# Tuning a nanobody against a Post-SET domain-containing protein

The target is a Post-SET domain-containing protein from Actinomycetota, possibly just one domain of it: MGAREERLGANEALFREVNEHVAEVAEQFIAGESPMEFSCECGDGACVEKIAMTVDEYEAVRAKATQFAVVPGHEVPDIERVVERHPNYLVIEKQDPDAEEVARETDPRT

The starting binder is a 113-residue nanobody: EVQLVESGGGVVQPGGSLRLSCVASRIISRIHLMAWYRQTPGNQRDWLATINSFGLHVYADSVKGRFTVSRDNAKNTVYLQMNSLRPEDTALYYCRDIQGSYWGQGTLVTVSS

Structure prediction before any mutation:
Amino acid sequence: MGAREERLGANEALFREVNEHVAEVAEQFIAGESPMEFSCECGDGACVEKIAMTVDEYEAVRAKATQFAVVPGHEVPDIERVVERHPNYLVIEKQDPDAEEVARETDPRT
Amino acid sequence: EVQLVESGGGVVQPGGSLRLSCVASRIISRIHLMAWYRQTPGNQRDWLATINSFGLHVYADSVKGRFTVSRDNAKNTVYLQMNSLRPEDTALYYCRDIQGSYWGQGTLVTVSS
Repeated sequence: MGAREERLGANEALFREVNEHVAEVAEQFIAGESPMEFSCECGDGACVEKIAMTVDEYEAVRAKATQFAVVPGHEVPDIERVVERHPNYLVIEKQDPDAEEVARETDPRT
Repeated sequence: EVQLVESGGGVVQPGGSLRLSCVASRIISRIHLMAWYRQTPGNQRDWLATINSFGLHVYADSVKGRFTVSRDNAKNTVYLQMNSLRPEDTALYYCRDIQGSYWGQGTLVTVSS
């Protein structure tokens, strides 16, 4: 297990958990068609970027434990690949075995 | 199964401080995502803060600037430092191991003049 991959994964998991709280609020008060501000789910602990996504778009990303939504340019190509490109965000999927393990261990939906 | 034991609750005056501790019975993952919640009677548990095993942390807006979450991995312990306490902070405080969805039994904080 590489320390870099573990740190990136731990940071991504925390941002994803924050986004679970955003989604929970949106489901209580707002129709799922209005965009909400979600945190960028990249591995940079200093990242403060937000992504405008509808709850439906967010839920599509959460359907797989190894997928995350990030601001364009925040992807880490050696351990993940871009599987969807949108104007304001990318959906990435972890490819490195250690990164996949972290993503699954911290999956908020299991 | 992981057991979580919260401690450090008590009665404190408004403006005071308390430090809560949460001790885990064992290490269950190298990535150990822990959170603090609180609950008042008749309400759902409110999320307060989350911390990962590398020390990155985030706070709910209601406590940002007043509460600080930290952890000591060698002791399997997570802390919540609560400053500038207010009567509305009176609640039962829980820690949670997010990956296993384990909860502690809670520690009571009462803020009253």

The site is mostly helical, taking in the target's Glu6 to His21 stretch and a patch around Val102, Glu105 and Thr106. The nanobody's CDR1 reaches Glu6 and that patch, CDR2 lies along Ala10, Asn11 and Leu14, and CDR3 meets Glu17 and Thr106. Its framework Trp47 contacts the target's His21.

Numbering is sequential along each chain, not an antibody scheme, and all replacements are in the binder. Every structure and binding change here is a computational prediction, with no measurement to confirm it.

## 1. I98P

With I98P in CDR3, predicted binding is far weaker than for the starting design. The binder's Ile98 rests against the target's Glu17, but the proline variant has no reliable bound model. Proline restricts the backbone and removes its NH, so it may distort the loop.

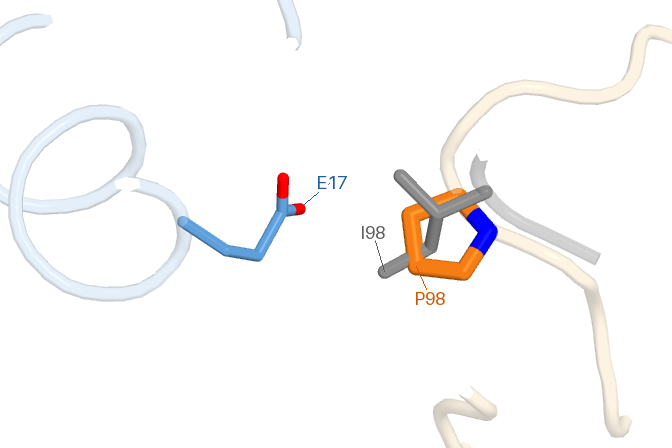
I98P beside the target's Glu17, with the old side chain gray, the new one orange and target residues blue. Dashes in these pictures mark polar contacts in a single prediction; the discussion ignores those that don't recur across predictions.

## 2. Q99S

Q99S, also in CDR3, scores far below the starting design. The binder's Gln99 lies against the target's Thr106, and with serine the complex cannot be modelled convincingly. Serine may be too short to keep that contact.

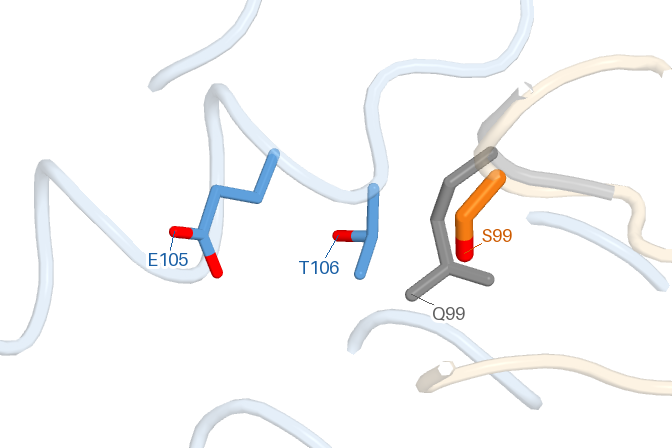
Q99S overlaid on the earlier pose, near the target's Glu105 and Thr106.

## 3. I31V, V58A and Q99S

Combining I31V, V58A and Q99S gives a large predicted loss, with no dependable placement. All three shorten contacting side chains: Ile31 meets the target's Glu6, Ala10 and Val102, Val58 meets Leu14 and Val18, and Gln99 meets Thr106. Since Q99S does this badly alone, we learn little about its companions.

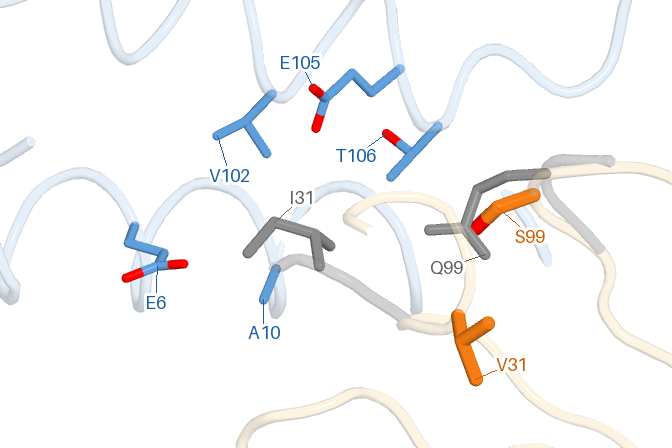
I31V and Q99S overlaid on the earlier pose, with the target's Glu6, Ala10, Val102 and Thr106.

## 4. S53N and F54Y

The CDR2 pair S53N and F54Y ranks better than the start and becomes the running best. Tyr54 keeps phenylalanine's packing against the target's Glu6, Arg7 and Ala10 and adds a hydrogen bond to Glu6. Asn53, like the serine before it, only grazes Ala10. A hydroxyl suits a nearby carboxylate, making the new bond a plausible explanation, though neither replacement is tested alone.

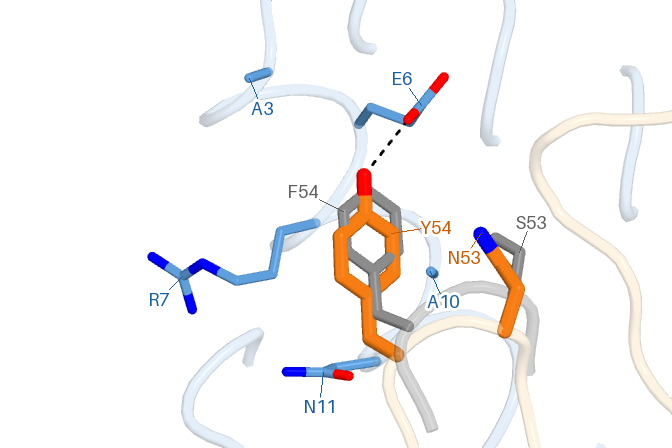
F54Y and S53N beside the target's Glu6, Arg7, Ala10 and Asn11.

## 5. L33Y, Y54W and Q99Y

L33Y, Y54W and Q99Y together score far below the running best, and the binding position becomes uncertain. Each CDR takes a bulkier side chain: at Leu33 by the target's Ala13 and Leu14, at Tyr54 by Glu6, and at Gln99 by Thr106. Crowding or loss of the Tyr54 hydroxyl could be responsible.

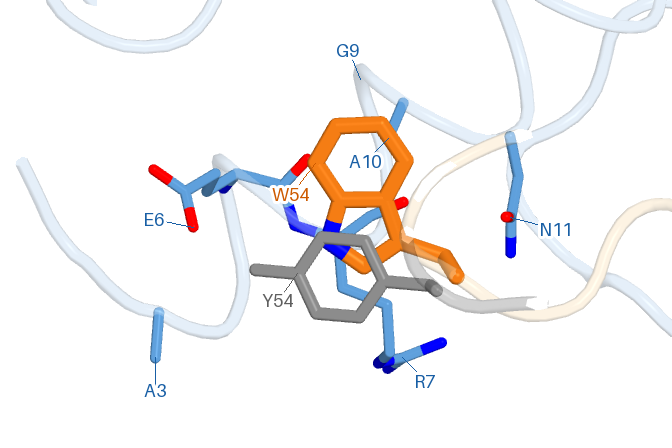
Y54W overlaid on the earlier pose, near the target's Glu6, Arg7 and Ala10.

## 6. N52L and V58M

For N52L with V58M, predicted binding is much weaker and no trustworthy complex emerges. The binder's Asn52 hydrogen-bonds to the target's Asn11 and the backbone of Ala10, which a leucine side chain cannot do. Methionine also needs more room than Val58 beside the target's Leu14 and Val18. Either could matter.

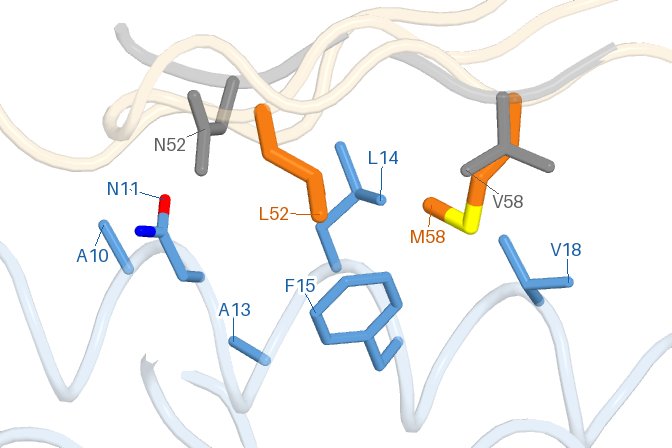
V58M and N52L overlaid on the earlier pose, with the target's Ala10, Asn11, Leu14 and Val18.

## 7. I51V, Y54R and Q99I

I51V, Y54R and Q99I rank far worse, without a credible docked structure. Ile51 hardly reaches the target's Leu14, whereas Tyr54 and Gln99 make real contacts. Arginine could in principle pair with the target's Glu6, but it gives up the ring and brings positive charge near Arg7. Its effect cannot be separated from that of putting a branched, nonpolar residue at 99.

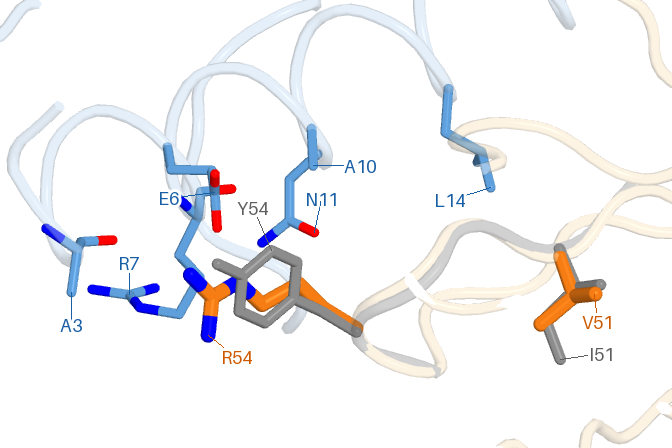
Y54R and I51V overlaid on the earlier pose, with the target's Glu6, Arg7, Ala10 and Leu14.

## 8. V58A

V58A alone is a predicted gain and joins S53N and F54Y in the running best. Valine presses against the target's Leu14 and Val18, while alanine only brushes them. Less contact does not itself explain a gain, but perhaps the smaller side chain lets CDR2 settle more comfortably on the helix. Design 3 contains this same replacement, showing how a useful change can be hidden by its companions.

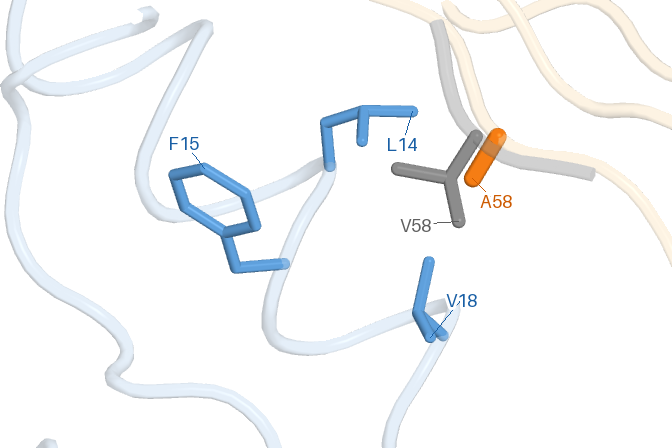
V58A beside the target's Leu14, Phe15 and Val18.

## 9. H57F

H57F scores about level with the running best and is not kept. Histidine and phenylalanine both make only glancing contact with the target's Leu14, so a more hydrophobic ring probably has little to work with at this CDR2 position.

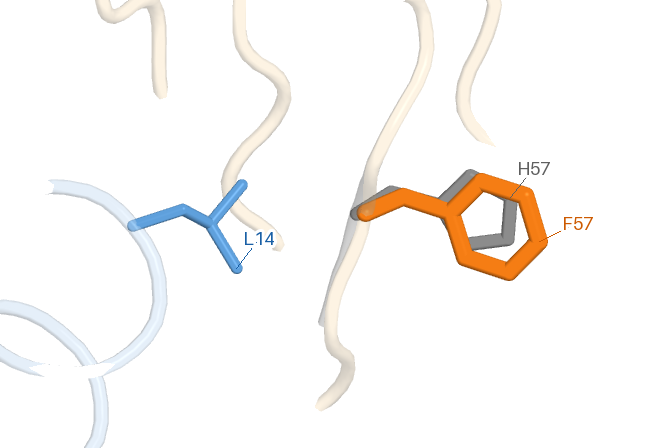
H57F near the target's Leu14.

## 10. R30N, Y54K and L56Y

R30N, Y54K and L56Y bring a large predicted loss and leave the binder's placement unresolved. In the running best, Arg30 forms salt bridges with the target's Glu6 and Glu101, which neutral asparagine cannot keep. Lysine removes the ring at 54, and tyrosine may be too big for Leu56's place among the target's Asn11, Leu14, Phe15 and Gly45. Any of these could contribute.

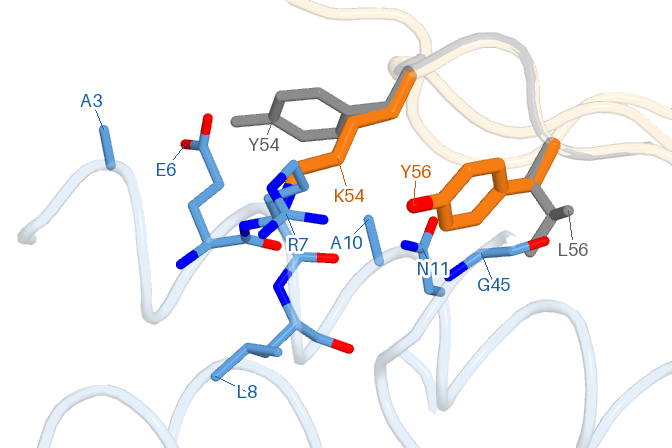
L56Y and Y54K overlaid on the earlier pose, with the target's Glu6, Arg7, Asn11 and Gly45.

## 11. Y54I

Y54I ranks far worse on its own, yielding no convincing complex. Isoleucine has neither a hydroxyl for the target's Glu6 nor a flat ring to lay against Arg7 and Ala10. The starting phenylalanine binds in the model without a hydroxyl, so ring shape probably matters more than hydrophobicity alone.

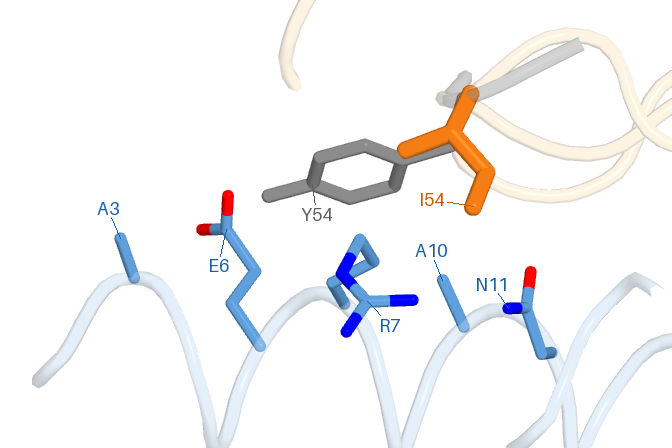
Y54I overlaid on the earlier pose, near the target's Glu6, Arg7 and Ala10.

## 12. R30Y and A58M

Predicted binding is far weaker with R30Y and A58M, and the bound arrangement is unreliable. Tyrosine lacks the charge that Arg30 offers the target's Glu6 and Glu101. Methionine puts bulk back beside Leu14 and Val18, where shrinking the side chain helps. Both are reasonable suspects.

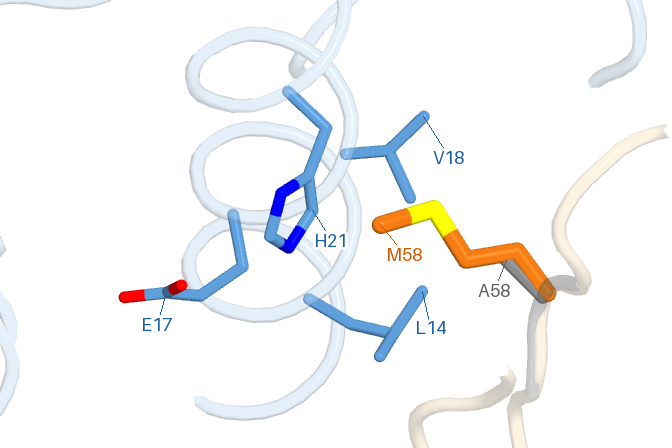
A58M overlaid on the earlier pose, with the target's Leu14, Glu17, Val18 and His21.

## 13. T50K

The single replacement T50K scores far below the running best, with no well-defined binding mode. The binder's Thr50, in CDR2, sits against the target's Leu14. A long, charged lysine is probably hard to accommodate on that nonpolar surface, even with the target's Glu17 nearby.

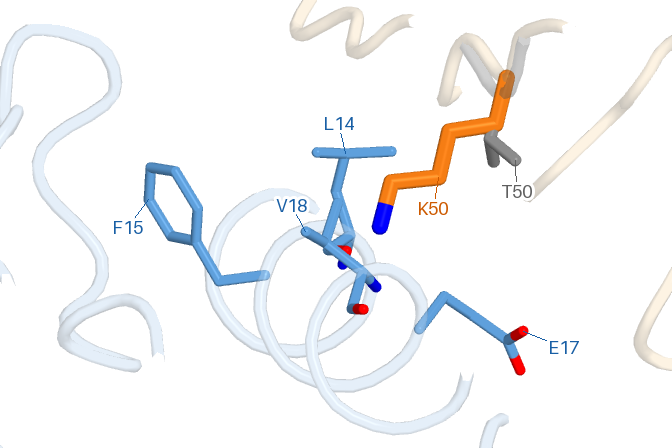
T50K overlaid on the earlier pose, with the target's Leu14, Phe15, Glu17 and Val18.

## 14. I51M and L56K

I51M plus L56K is a large predicted loss, and the model cannot place the binder with confidence. Ile51 is marginal to the interface, while Leu56 nestles against the target's Asn11, Leu14, Phe15 and Gly45. Putting a charge into that largely nonpolar spot is the likelier problem, although methionine could also disturb the binder's own packing.

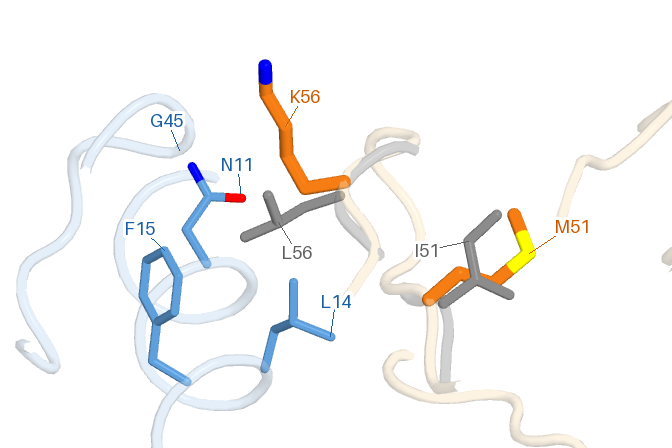
L56K and I51M with the target's Asn11, Leu14, Phe15 and Gly45.

## 15. L33W and Y54W

L33W with Y54W ranks far worse and gives no dependable complex. Leu33 faces the target's Ala13 and Leu14, and Tyr54 lies over Glu6, Arg7 and Ala10. These helical surfaces may lack room for tryptophan. As in design 5, both positions grow together, so neither can be singled out.

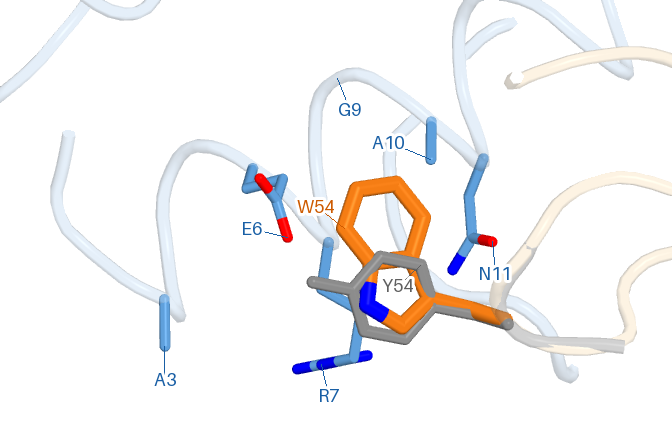
Y54W overlaid on the earlier pose, beside the target's Glu6, Arg7, Gly9 and Ala10.

## 16. L56Q and H57Y

With L56Q and H57Y, predicted binding is again much weaker and the docking is uncertain. Glutamine brings a polar amide to Leu56's contact with the target's Leu14 and Phe15. Position 57 only skims Leu14 and tolerates phenylalanine, which points toward L56Q without isolating it.

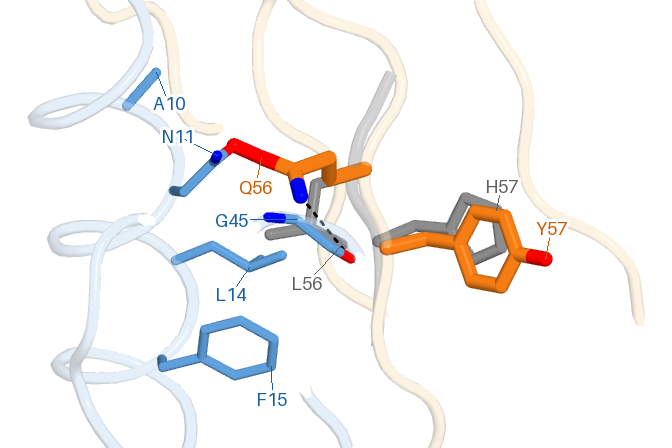
L56Q and H57Y with the target's Asn11, Leu14, Phe15 and Gly45.

## 17. I98T

I98T ranks about the same as the running best, which stays in place. Threonine retains only a light touch on the target's Glu17. Meanwhile the binder's His32 gains contact with Thr106, and its Ile31 loses contact with Glu6, Ala10 and Val102. Isoleucine's packing at 98 thus looks dispensable, supporting a backbone explanation for the proline result.

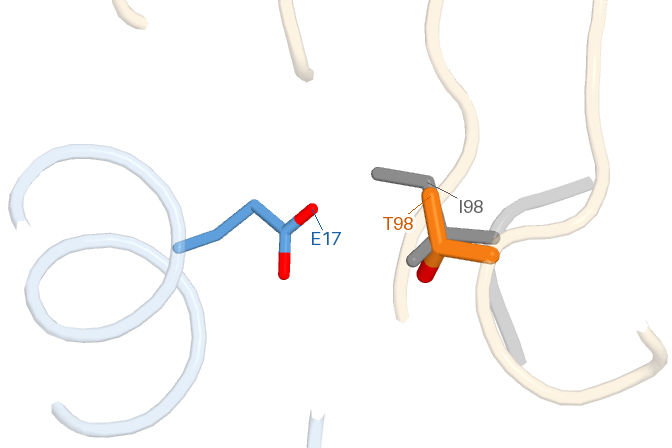
I98T beside the target's Glu17.

## 18. I98N

I98N gives no clear predicted gain or loss and is not carried forward. Asn98 trades the Glu17 contact for packing against the target's Thr106 and a hydrogen bond to the backbone of Glu105. The binder's His32 also bonds to Glu105 and meets Val102 and Thr106. However, Arg30 loses its salt bridge to the target's Glu101, and Ile31 lets go of Glu6 and Ala10, so the changes seem to cancel.

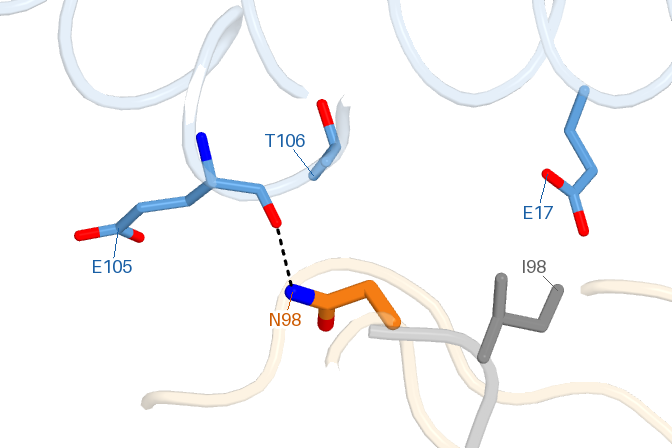
I98N with the target's Glu17, Glu105 and Thr106.

## 19. S29R, I31V and H32N

The CDR1 replacements S29R, I31V and H32N score above the running best and are kept. Arg29, like serine, only grazes the target's Glu105, and neither histidine nor asparagine at 32 holds a lasting contact. Val31 keeps the target's Glu6, Ala10 and Val102 but loses Thr106, and the binder's Leu33 loses Leu14. These contacts do not explain the gain. Extra positive charge near an acidic surface or a better loop shape might, but no replacement is isolated.

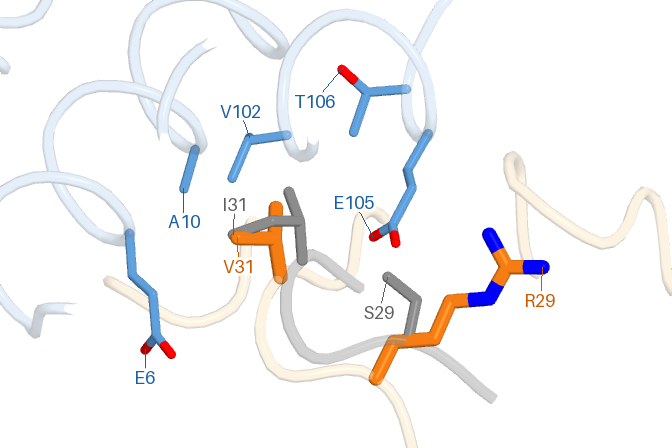
I31V and S29R with the target's Glu6, Ala10, Val102, Glu105 and Thr106.

## The overall best design

Design 19 is the overall best, carrying S29R, I31V, H32N, S53N, F54Y and V58A. It ranks far better than the start and has a confidently predicted interface.

Final sequence: EVQLVESGGGVVQPGGSLRLSCVASRIIRRVNLMAWYRQTPGNQRDWLATINNYGLHAYADSVKGRFTVSRDNAKNTVYLQMNSLRPEDTALYYCRDIQGSYWGQGTLVTVSS

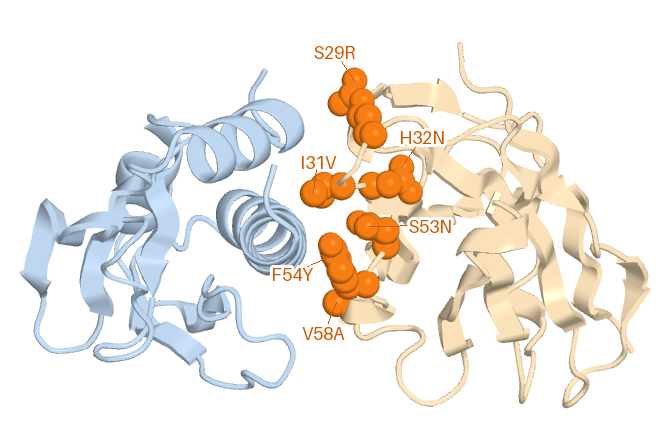
The whole final complex, with the target pale blue, the binder pale orange and side chains that differ from the start as orange spheres.

## What this target wants from a binder

The predictions favor a close-fitting CDR2 along the target's first helix. That means a tyrosine-sized ring at binder position 54 over Glu6, Arg7 and Ala10, an asparagine at 52 bonding to Ala10 and Asn11, and a leucine at 56 against Leu14 and Phe15. Position 50 suits a compact, uncharged threonine, and 58 does better with alanine than valine.

Around that core, the best models keep Arg30 paired with the target's Glu6, modest aliphatic side chains at 31 and 33, Trp47 against His21, and Gln99 reaching Thr106. Position 57 tolerates phenylalanine and 98 tolerates threonine or asparagine, without predicted benefit.

The clearest things to avoid, each tested alone, are lysine at 50, isoleucine at 54, proline at 98 and serine at 99. With less certainty, because they appear only in combinations, the predictions also disfavor losing the charge at 30 or the amide at 52, adding bulk at 33, 54 or 58, and putting polar or charged side chains at 56.